# A helical minibinder against a clostridial C_GCAxxG_C_C family protein

Target, a C_GCAxxG_C_C family protein from Clostridia: MNRKELAARLHKQGFNCAQAVACSYCNVMGTDPRQVFRMAEPFGLGMGSMGTCGAVSAMAMVIGMKISDGDMDHPKTKRECYQMMKEATEAFLNKNRSIVCRQLKGVDTGEPLRSCDGCIQDAVEILDRLLLGIEA

Starting minibinder, 67 residues: QFKYSESYENLIFLLIIAADDDDQFVKDAIEFLRENAEEEGMSEEKFEAAVKIFEAGVKAKRARKKQ

Predicted complex (target, then binder):
């Protein structure tokens, strides 16, 4: 079993796309899965309005868990977080041609670009590669 | 009896949540717990205790869903 399978199973159990991706990293990142579950919840369904895909938003959350040093006295890790998020977003765009829930679901075109489960798998593959050095 | 890292405790919790009624997933989850235990250098005795905690959690979750 791997992290893609964990995220897929959490989604099957009723986690939304953002919760499934973000919570599946809590053990390796040392973060509290209950707090992450609550914080990620409103990012599902593209923040409720079919905007930015919840799996993509969760990539940002996980990048923060890994890359930010948490130094509130001397904030200094923003540029590294932005650069990593740009790489993650570009990888997702290169594969799926959109990061927008409405477009990925094909609401206006009738042609879905990627399923929700597919977006979850793609996000986990990207994060494993960029943050953990794990190739698909 | 044993104290586990926060990382490992979070993994046990998430796998209990994910395991529902799928016995094959339970077996796969135990294998995943073993891999992560090996990465932490965990003794076999400590790992076996973690598996019992996981299995008890799955059993308790299944019992609640029957109501």
């Amino acid at each position: 079993m791997n992290r893609k399978e964990l995220a897929a199973r959490l989604h099957k159990q009723g986690f939304n796309c953002a919760q499934a991706v973000a919570c599946s990293y809590c053990n390796v990142m040392g973060t509290d899965p209950r707090q992450v579950f609550r914080m990620a919840e409103p990012f599902g369904l593209g923040m409720g309005s079919m905007g930015t895909c919840g799996a993509v938003s969760a990539m940002a959350m996980v990048i923060g868990m890994k890359i930010s040093d948490g130094d509130m006295d001397h904030p200094k890790t923003k540029r590294e977080c932005y650069q990593m998020m740009k790489e993650a977003t570009e990888a997702f765009l290169n594969k799926n041609r959109s990061i927008v829930c409405r477009q990925l679901k094909g609401v206006d075109t009738g042609e879905p670009l990627r399923s929700c489960d597919g977006c979850i798998q793609d996000a986990v593959e990207i994060l494993d590669r960029l943050l953990l050095g794990i190739e698909a | 009896q044993f104290k586990y890292s926060e990382s490992y405790e979070n993994l046990i919790f998430l796998l209990i949540i994910a395991a529902d009624d799928d016995d094959q997933f339970v077996k796969d989850a135990i294998e995943f717990l073993r891999e992560n235990a090996e990465e932490e250098g965990m003794s076999e005795e400590k790992f076996e205790a973690a598996v019992k905690i996981f299995e008890a959690g799955v059993k308790a979750k299944r019992a609640r869903k029957k109501q």

The binder's first helix lay across a hydrophobic patch formed by target Leu10, Phe15, Cys23 and Pro33, and hydrogen-bonded to the target backbone at Asn27 and Thr31. The following loop met target Arg9, and the second helix covered target Met1.

All structures and outcomes were computed rather than measured, so every statement about binding is a prediction. Each trial applied swaps to the current lead, the best binder up to that point.

## The first helix and its neighbours

Trial 1, p.Tyr8Ile, was predicted to be advantageous. Neither side chain held a steady target contact, so the effect was probably indirect. Binder Asn36 gained a hydrogen bond to target Arg3, while binder Ser7 lost its bond to the backbone of target Asn27. The variant became the current lead.

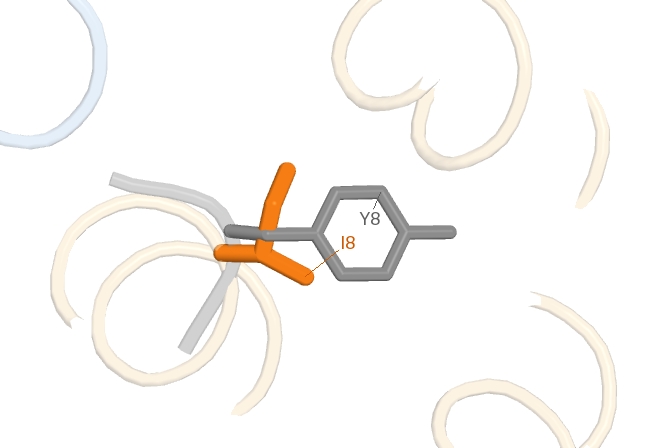
The p.Tyr8Ile swap, with the old side chain gray and the new one orange; target residues, blue in close-ups, are too distant to appear. Only one of the repeated predictions is pictured each time, with dashes for its possible hydrogen bonds; the text goes by what most predictions agree on, which may be fewer bonds.

Trial 2 paired p.Ser7Tyr with p.Asn36Leu and gave a large predicted loss. Binder Ser7 had rested against target Asn27, whereas tyrosine lay against target Gly30, Thr31 and Asp32 in a shifted pose. Leucine could not replace the hydrogen bonds from binder Asn36 to target Arg3 and Asn27. Either added bulk or lost polarity could have been responsible.

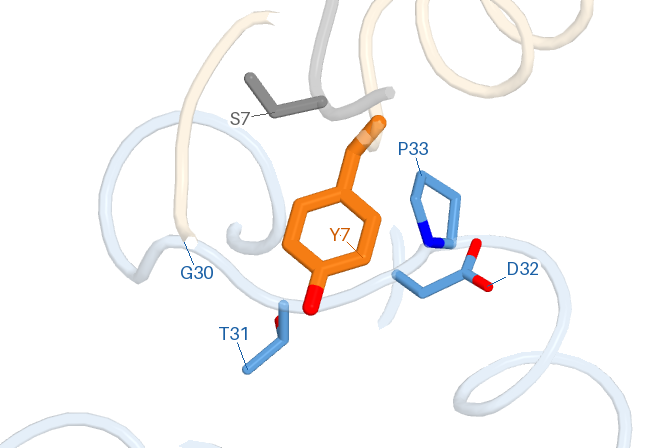
The p.Ser7Tyr swap near target Gly30, Thr31, Asp32 and Pro33, with the old binder overlaid on the new pose.

In trial 3, p.Leu11Tyr and p.Phe13Asn weakened the modelled interaction. Binder position 11 still met target Asn27, but position 13 lost its light touch on target Pro33. The pose moved, separating binder Leu14 from target Pro33 and binder Ile17 from target Leu10. Poorer hydrophobic packing was a plausible cause, attributable to neither swap alone.

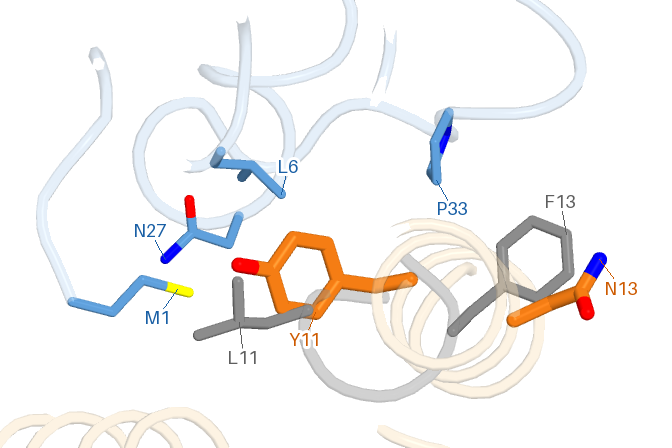
The p.Leu11Tyr and p.Phe13Asn swaps, with target Met1, Leu6, Asn27 and Pro33.

## Around the target's amino terminus

The swaps of trial 4, p.Ala19Tyr and p.Phe25Leu, were predicted to be tolerated, without benefit, and were not kept. Binder position 19 only grazed target Gln13 with either side chain. Leucine at 25 preserved the packing against target Met1 and Arg9, suggesting that an aromatic ring was dispensable there.

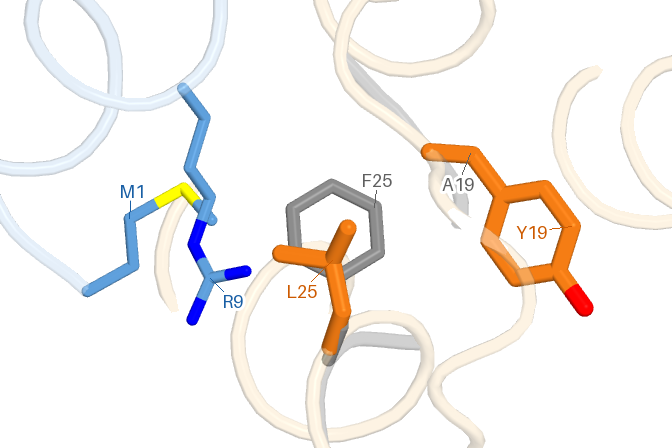
The p.Phe25Leu and p.Ala19Tyr swaps, with target Met1 and Arg9.

For p.Leu11Gln with p.Phe32His, in trial 5, the predicted effect was strongly negative. Binder position 11 stayed against target Asn27. Binder Phe32 had covered target Met1, Asn2 and Arg3, but histidine reached only Met1. Also lost were binder Asp20's salt bridge to target Arg9 and binder Asn36's hydrogen bond to target Arg3. Both swaps made packing residues more polar, and either may have been costly.

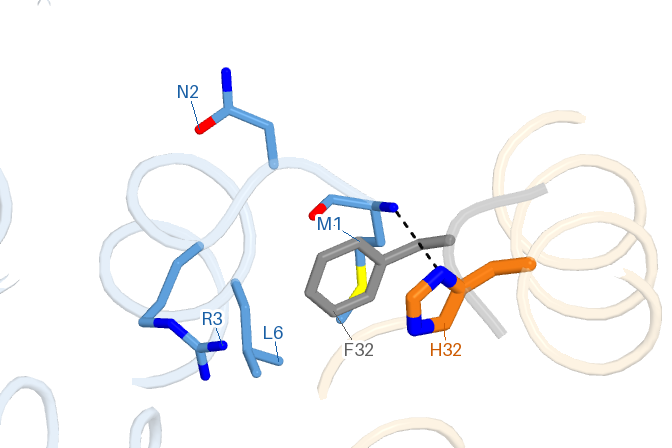
The p.Phe32His swap beside target Met1, Asn2, Arg3 and Leu6.

## Outside the contact face

Trial 6, p.Ile16Thr, left predicted affinity about the same. Neither residue engaged the target steadily, which fitted the result, although binder Ser7 regained its hydrogen bond to the backbone of target Asn27. The current lead kept isoleucine.

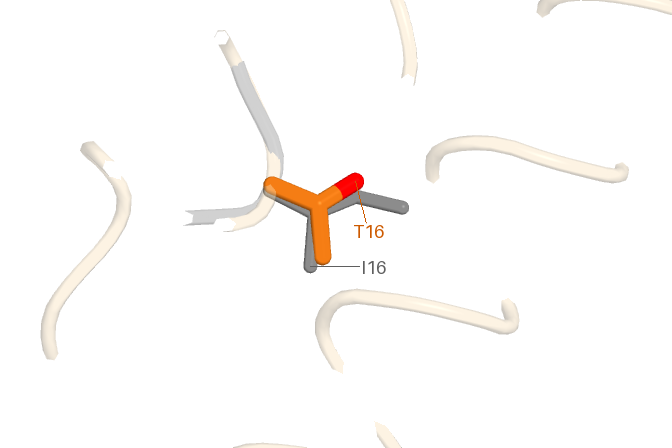
The p.Ile16Thr swap, with no target residue near enough to draw.

Trial 7 introduced p.Glu55Leu, and the predicted effect was neutral. This third-helix position had no stable target contact before or after. Binder Asp20 lost its salt bridge to target Arg9, perhaps offset by new packing against target Gln13 and Phe15. The swap was not retained.

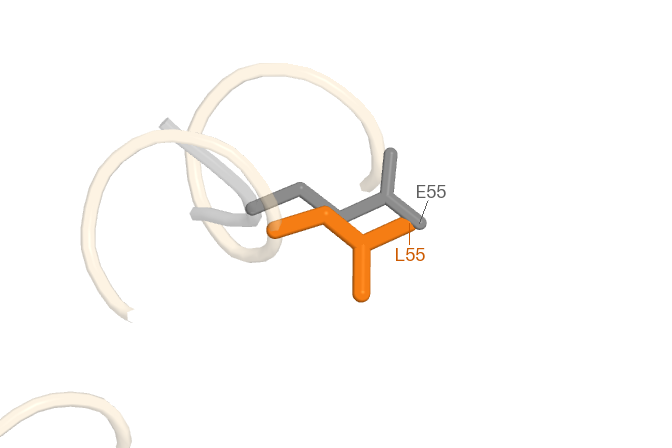
The p.Glu55Leu swap, with no target residue in drawing range.

## Along the target's first helix

In trial 8, p.Ala18Val was predicted to be tolerated but no better. Alanine had lightly touched target Leu6, Arg9, Leu10 and Gln13, and valine pressed more closely on Leu6, Arg9 and Leu10. However, binder Leu14 lost target Leu10, Cys23 and Pro33, so packing seemed merely redistributed. Alanine stayed.

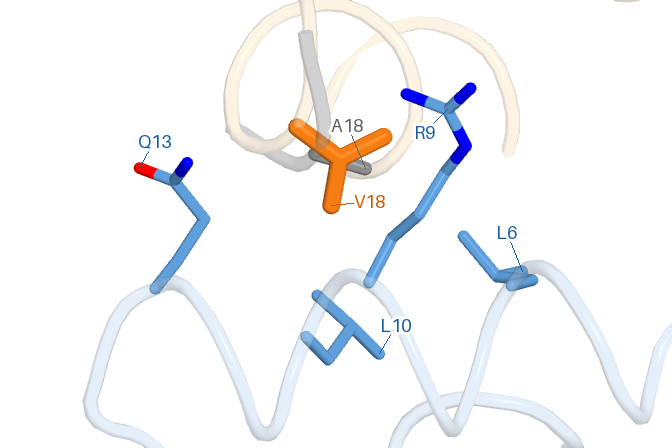
The p.Ala18Val swap among target Leu6, Arg9, Leu10 and Gln13.

Trial 9 combined p.Ala18Val with p.Phe25Asp and was predicted to be severely damaging. The binder could not be placed reliably, leaving its new contacts unknown. Since valine alone had been neutral, the likely cause was aspartate, a short, charged replacement for a ring that had rested on target Met1 and Arg9.

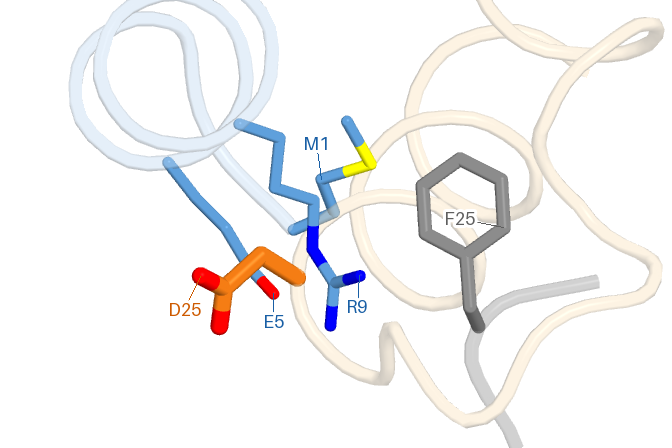
The p.Phe25Asp swap near target Met1, Glu5 and Arg9, with the variant overlaid on the earlier pose.

With p.Ala18Leu, in trial 10, the modelled interaction became much weaker. Leucine contacted target Arg9, Leu10 and Gln13, but binder Leu14 lost target Leu10, and binder Ile17 lost target Leu10 and Phe15. The space apparently accepted alanine or valine, while a longer side chain propped its neighbours off the surface.

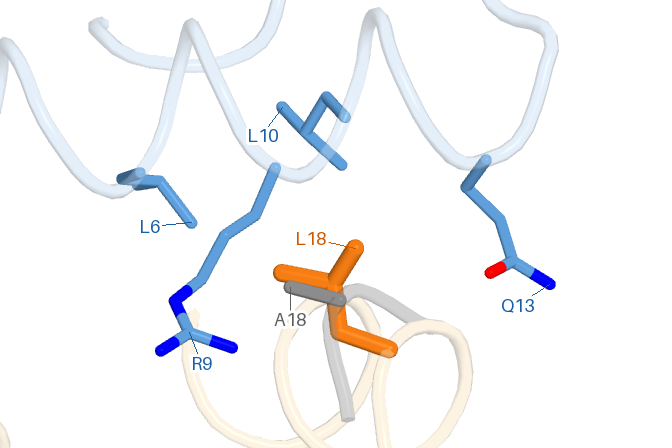
The p.Ala18Leu swap among target Leu6, Arg9, Leu10 and Gln13.

Trial 11, p.Asp20Met, was expected to reduce affinity. A salt bridge with target Arg9 gave way to a glancing contact with target Gln13. Packing gained elsewhere apparently did not compensate for removing the charge, though trial 7 suggested that the bridge itself was not indispensable.

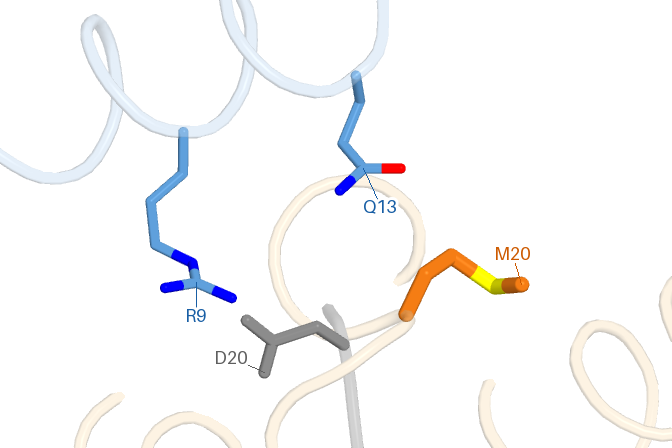
The p.Asp20Met swap beside target Arg9 and Gln13.

## The hydrophobic patch and its margins

Trial 12 joined p.Ile17Leu to p.Phe32Tyr and produced a predicted gain. Isoleucine had sat against target Leu10 and Phe15, whereas leucine only brushed these and Gln13. Tyrosine kept target Met1 and Asn2 but not Arg3. Farther away, binder Ser7 and Asn10 gained hydrogen bonds to the target backbone at Asn27 and Cys26, respectively, hinting at a better-seated helix. Both swaps entered the current lead.

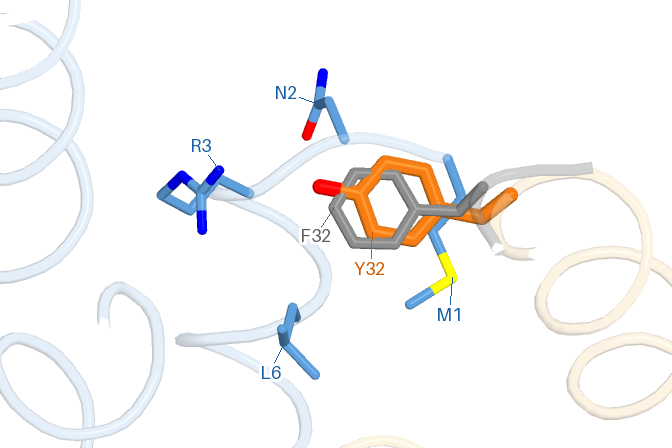
The p.Phe32Tyr swap beside target Met1, Asn2, Arg3 and Leu6.

Trial 13 repeated p.Ile16Thr, and this time the predicted effect was negative. The position still lacked steady target contacts, so the interface offered no explanation. Tolerance in one background had not transferred to another.

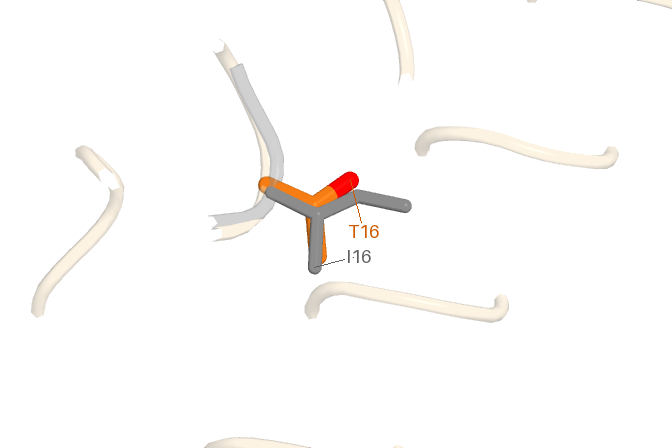
The p.Ile16Thr swap, with no target residue close enough to show.

The reversion p.Leu17Ile, in trial 14, was predicted to be damaging. Isoleucine restored firmer contact with target Leu10 and Phe15, but binder Ala18 lost its packing against target Leu10. This isolated a preference for leucine in the presence of binder Tyr32, possibly because its shape let the adjacent alanine settle.

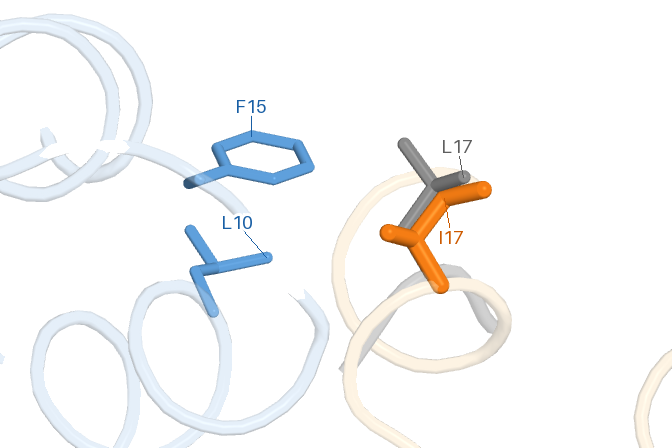
The p.Leu17Ile swap beside target Leu10 and Phe15.

In trial 15, p.Tyr4Phe and p.Glu6Gln strengthened the modelled interaction. Binder position 4 remained without a steady partner, position 6 stayed against target Gly30, and binder Lys61 lost a hydrogen bond to target Gln13. These contacts did not explain the gain, and neither swap was tested alone. Both were carried forward.

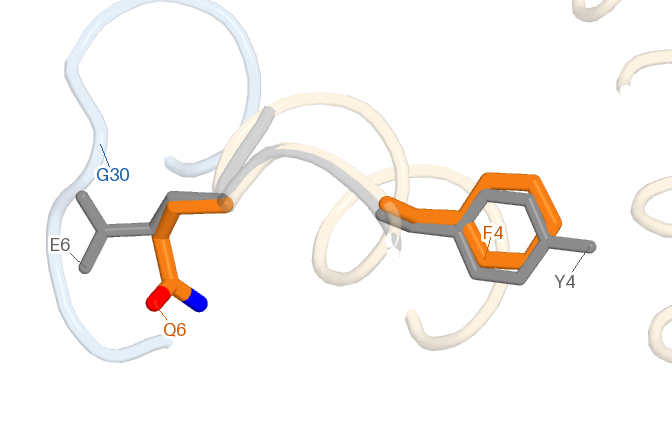
The p.Glu6Gln and p.Tyr4Phe swaps, with target Gly30.

Trial 16, p.Leu17Gln with p.Ala18Val, gave a predicted loss. Glutamine leaned on target Phe15, and valine extended position 18's contact from target Leu10 to Leu6 and Arg9. Meanwhile, binder Leu14 left target Cys23, and binder Asp20 and Asp22 lost salt bridges to target Lys12 and Arg9, respectively. Polarity beside the hydrophobic patch may have hurt, but valine had been tested alone only in an earlier background.

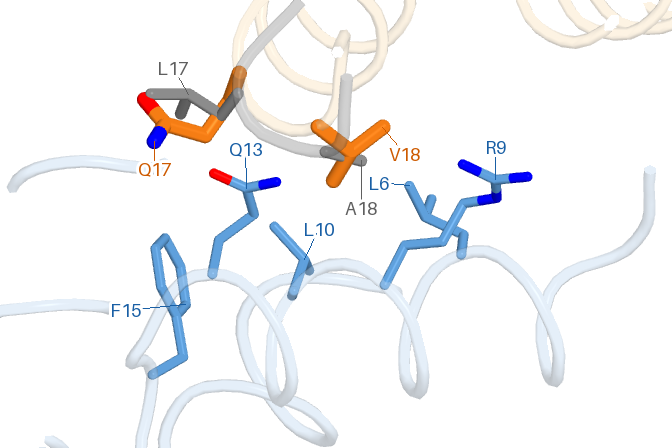
The p.Ala18Val and p.Leu17Gln swaps, with target Leu6, Arg9, Leu10, Gln13 and Phe15.

## The whole interface

The best design came from trial 15 and carried p.Tyr4Phe, p.Glu6Gln, p.Tyr8Ile, p.Ile17Leu and p.Phe32Tyr. It showed a large predicted gain over the start, with a confidently modelled interface.

Final sequence: QFKFSQSIENLIFLLILAADDDDQFVKDAIEYLRENAEEEGMSEEKFEAAVKIFEAGVKAKRARKKQ

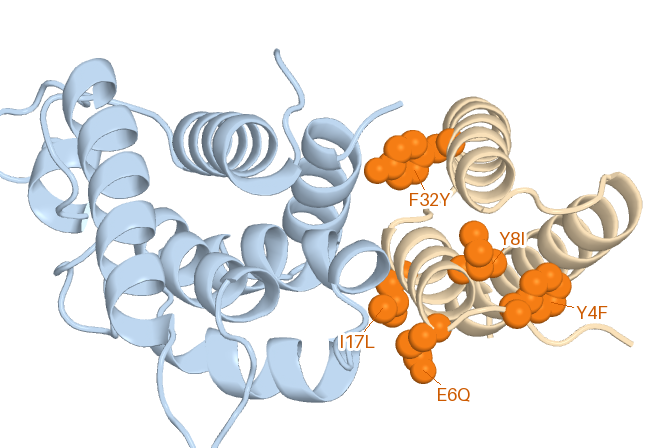
The final complex, with the target pale blue, the binder pale orange and side chains differing from the start as orange spheres.

The predictions favored a nonpolar face on the binder's first helix, with Leu11, Phe13, Leu14 and Leu15 spanning target Asn27, Pro33, Cys23, Leu6 and Met1. Near target Leu10, they preferred leucine at binder position 17 and a small residue at 18. Hydrophobic side chains suited target Met1: phenylalanine or leucine at binder position 25, and tyrosine or phenylalanine at 32.

Around this core, they favored binder Ser7 and Asn10 hydrogen-bonding to the target backbone, and acidic binder Asp20 and Asp22 facing the basic patch of target Arg9 and Lys12. They disfavored leucine at binder position 18, aspartate at 25, methionine at 20 and, in the later background, threonine at 16. Paired swaps also cautioned, less specifically, against tyrosine at 7 or 11, leucine at 36, and more polar replacements at 11, 13, 17 or, in the case of histidine, 32.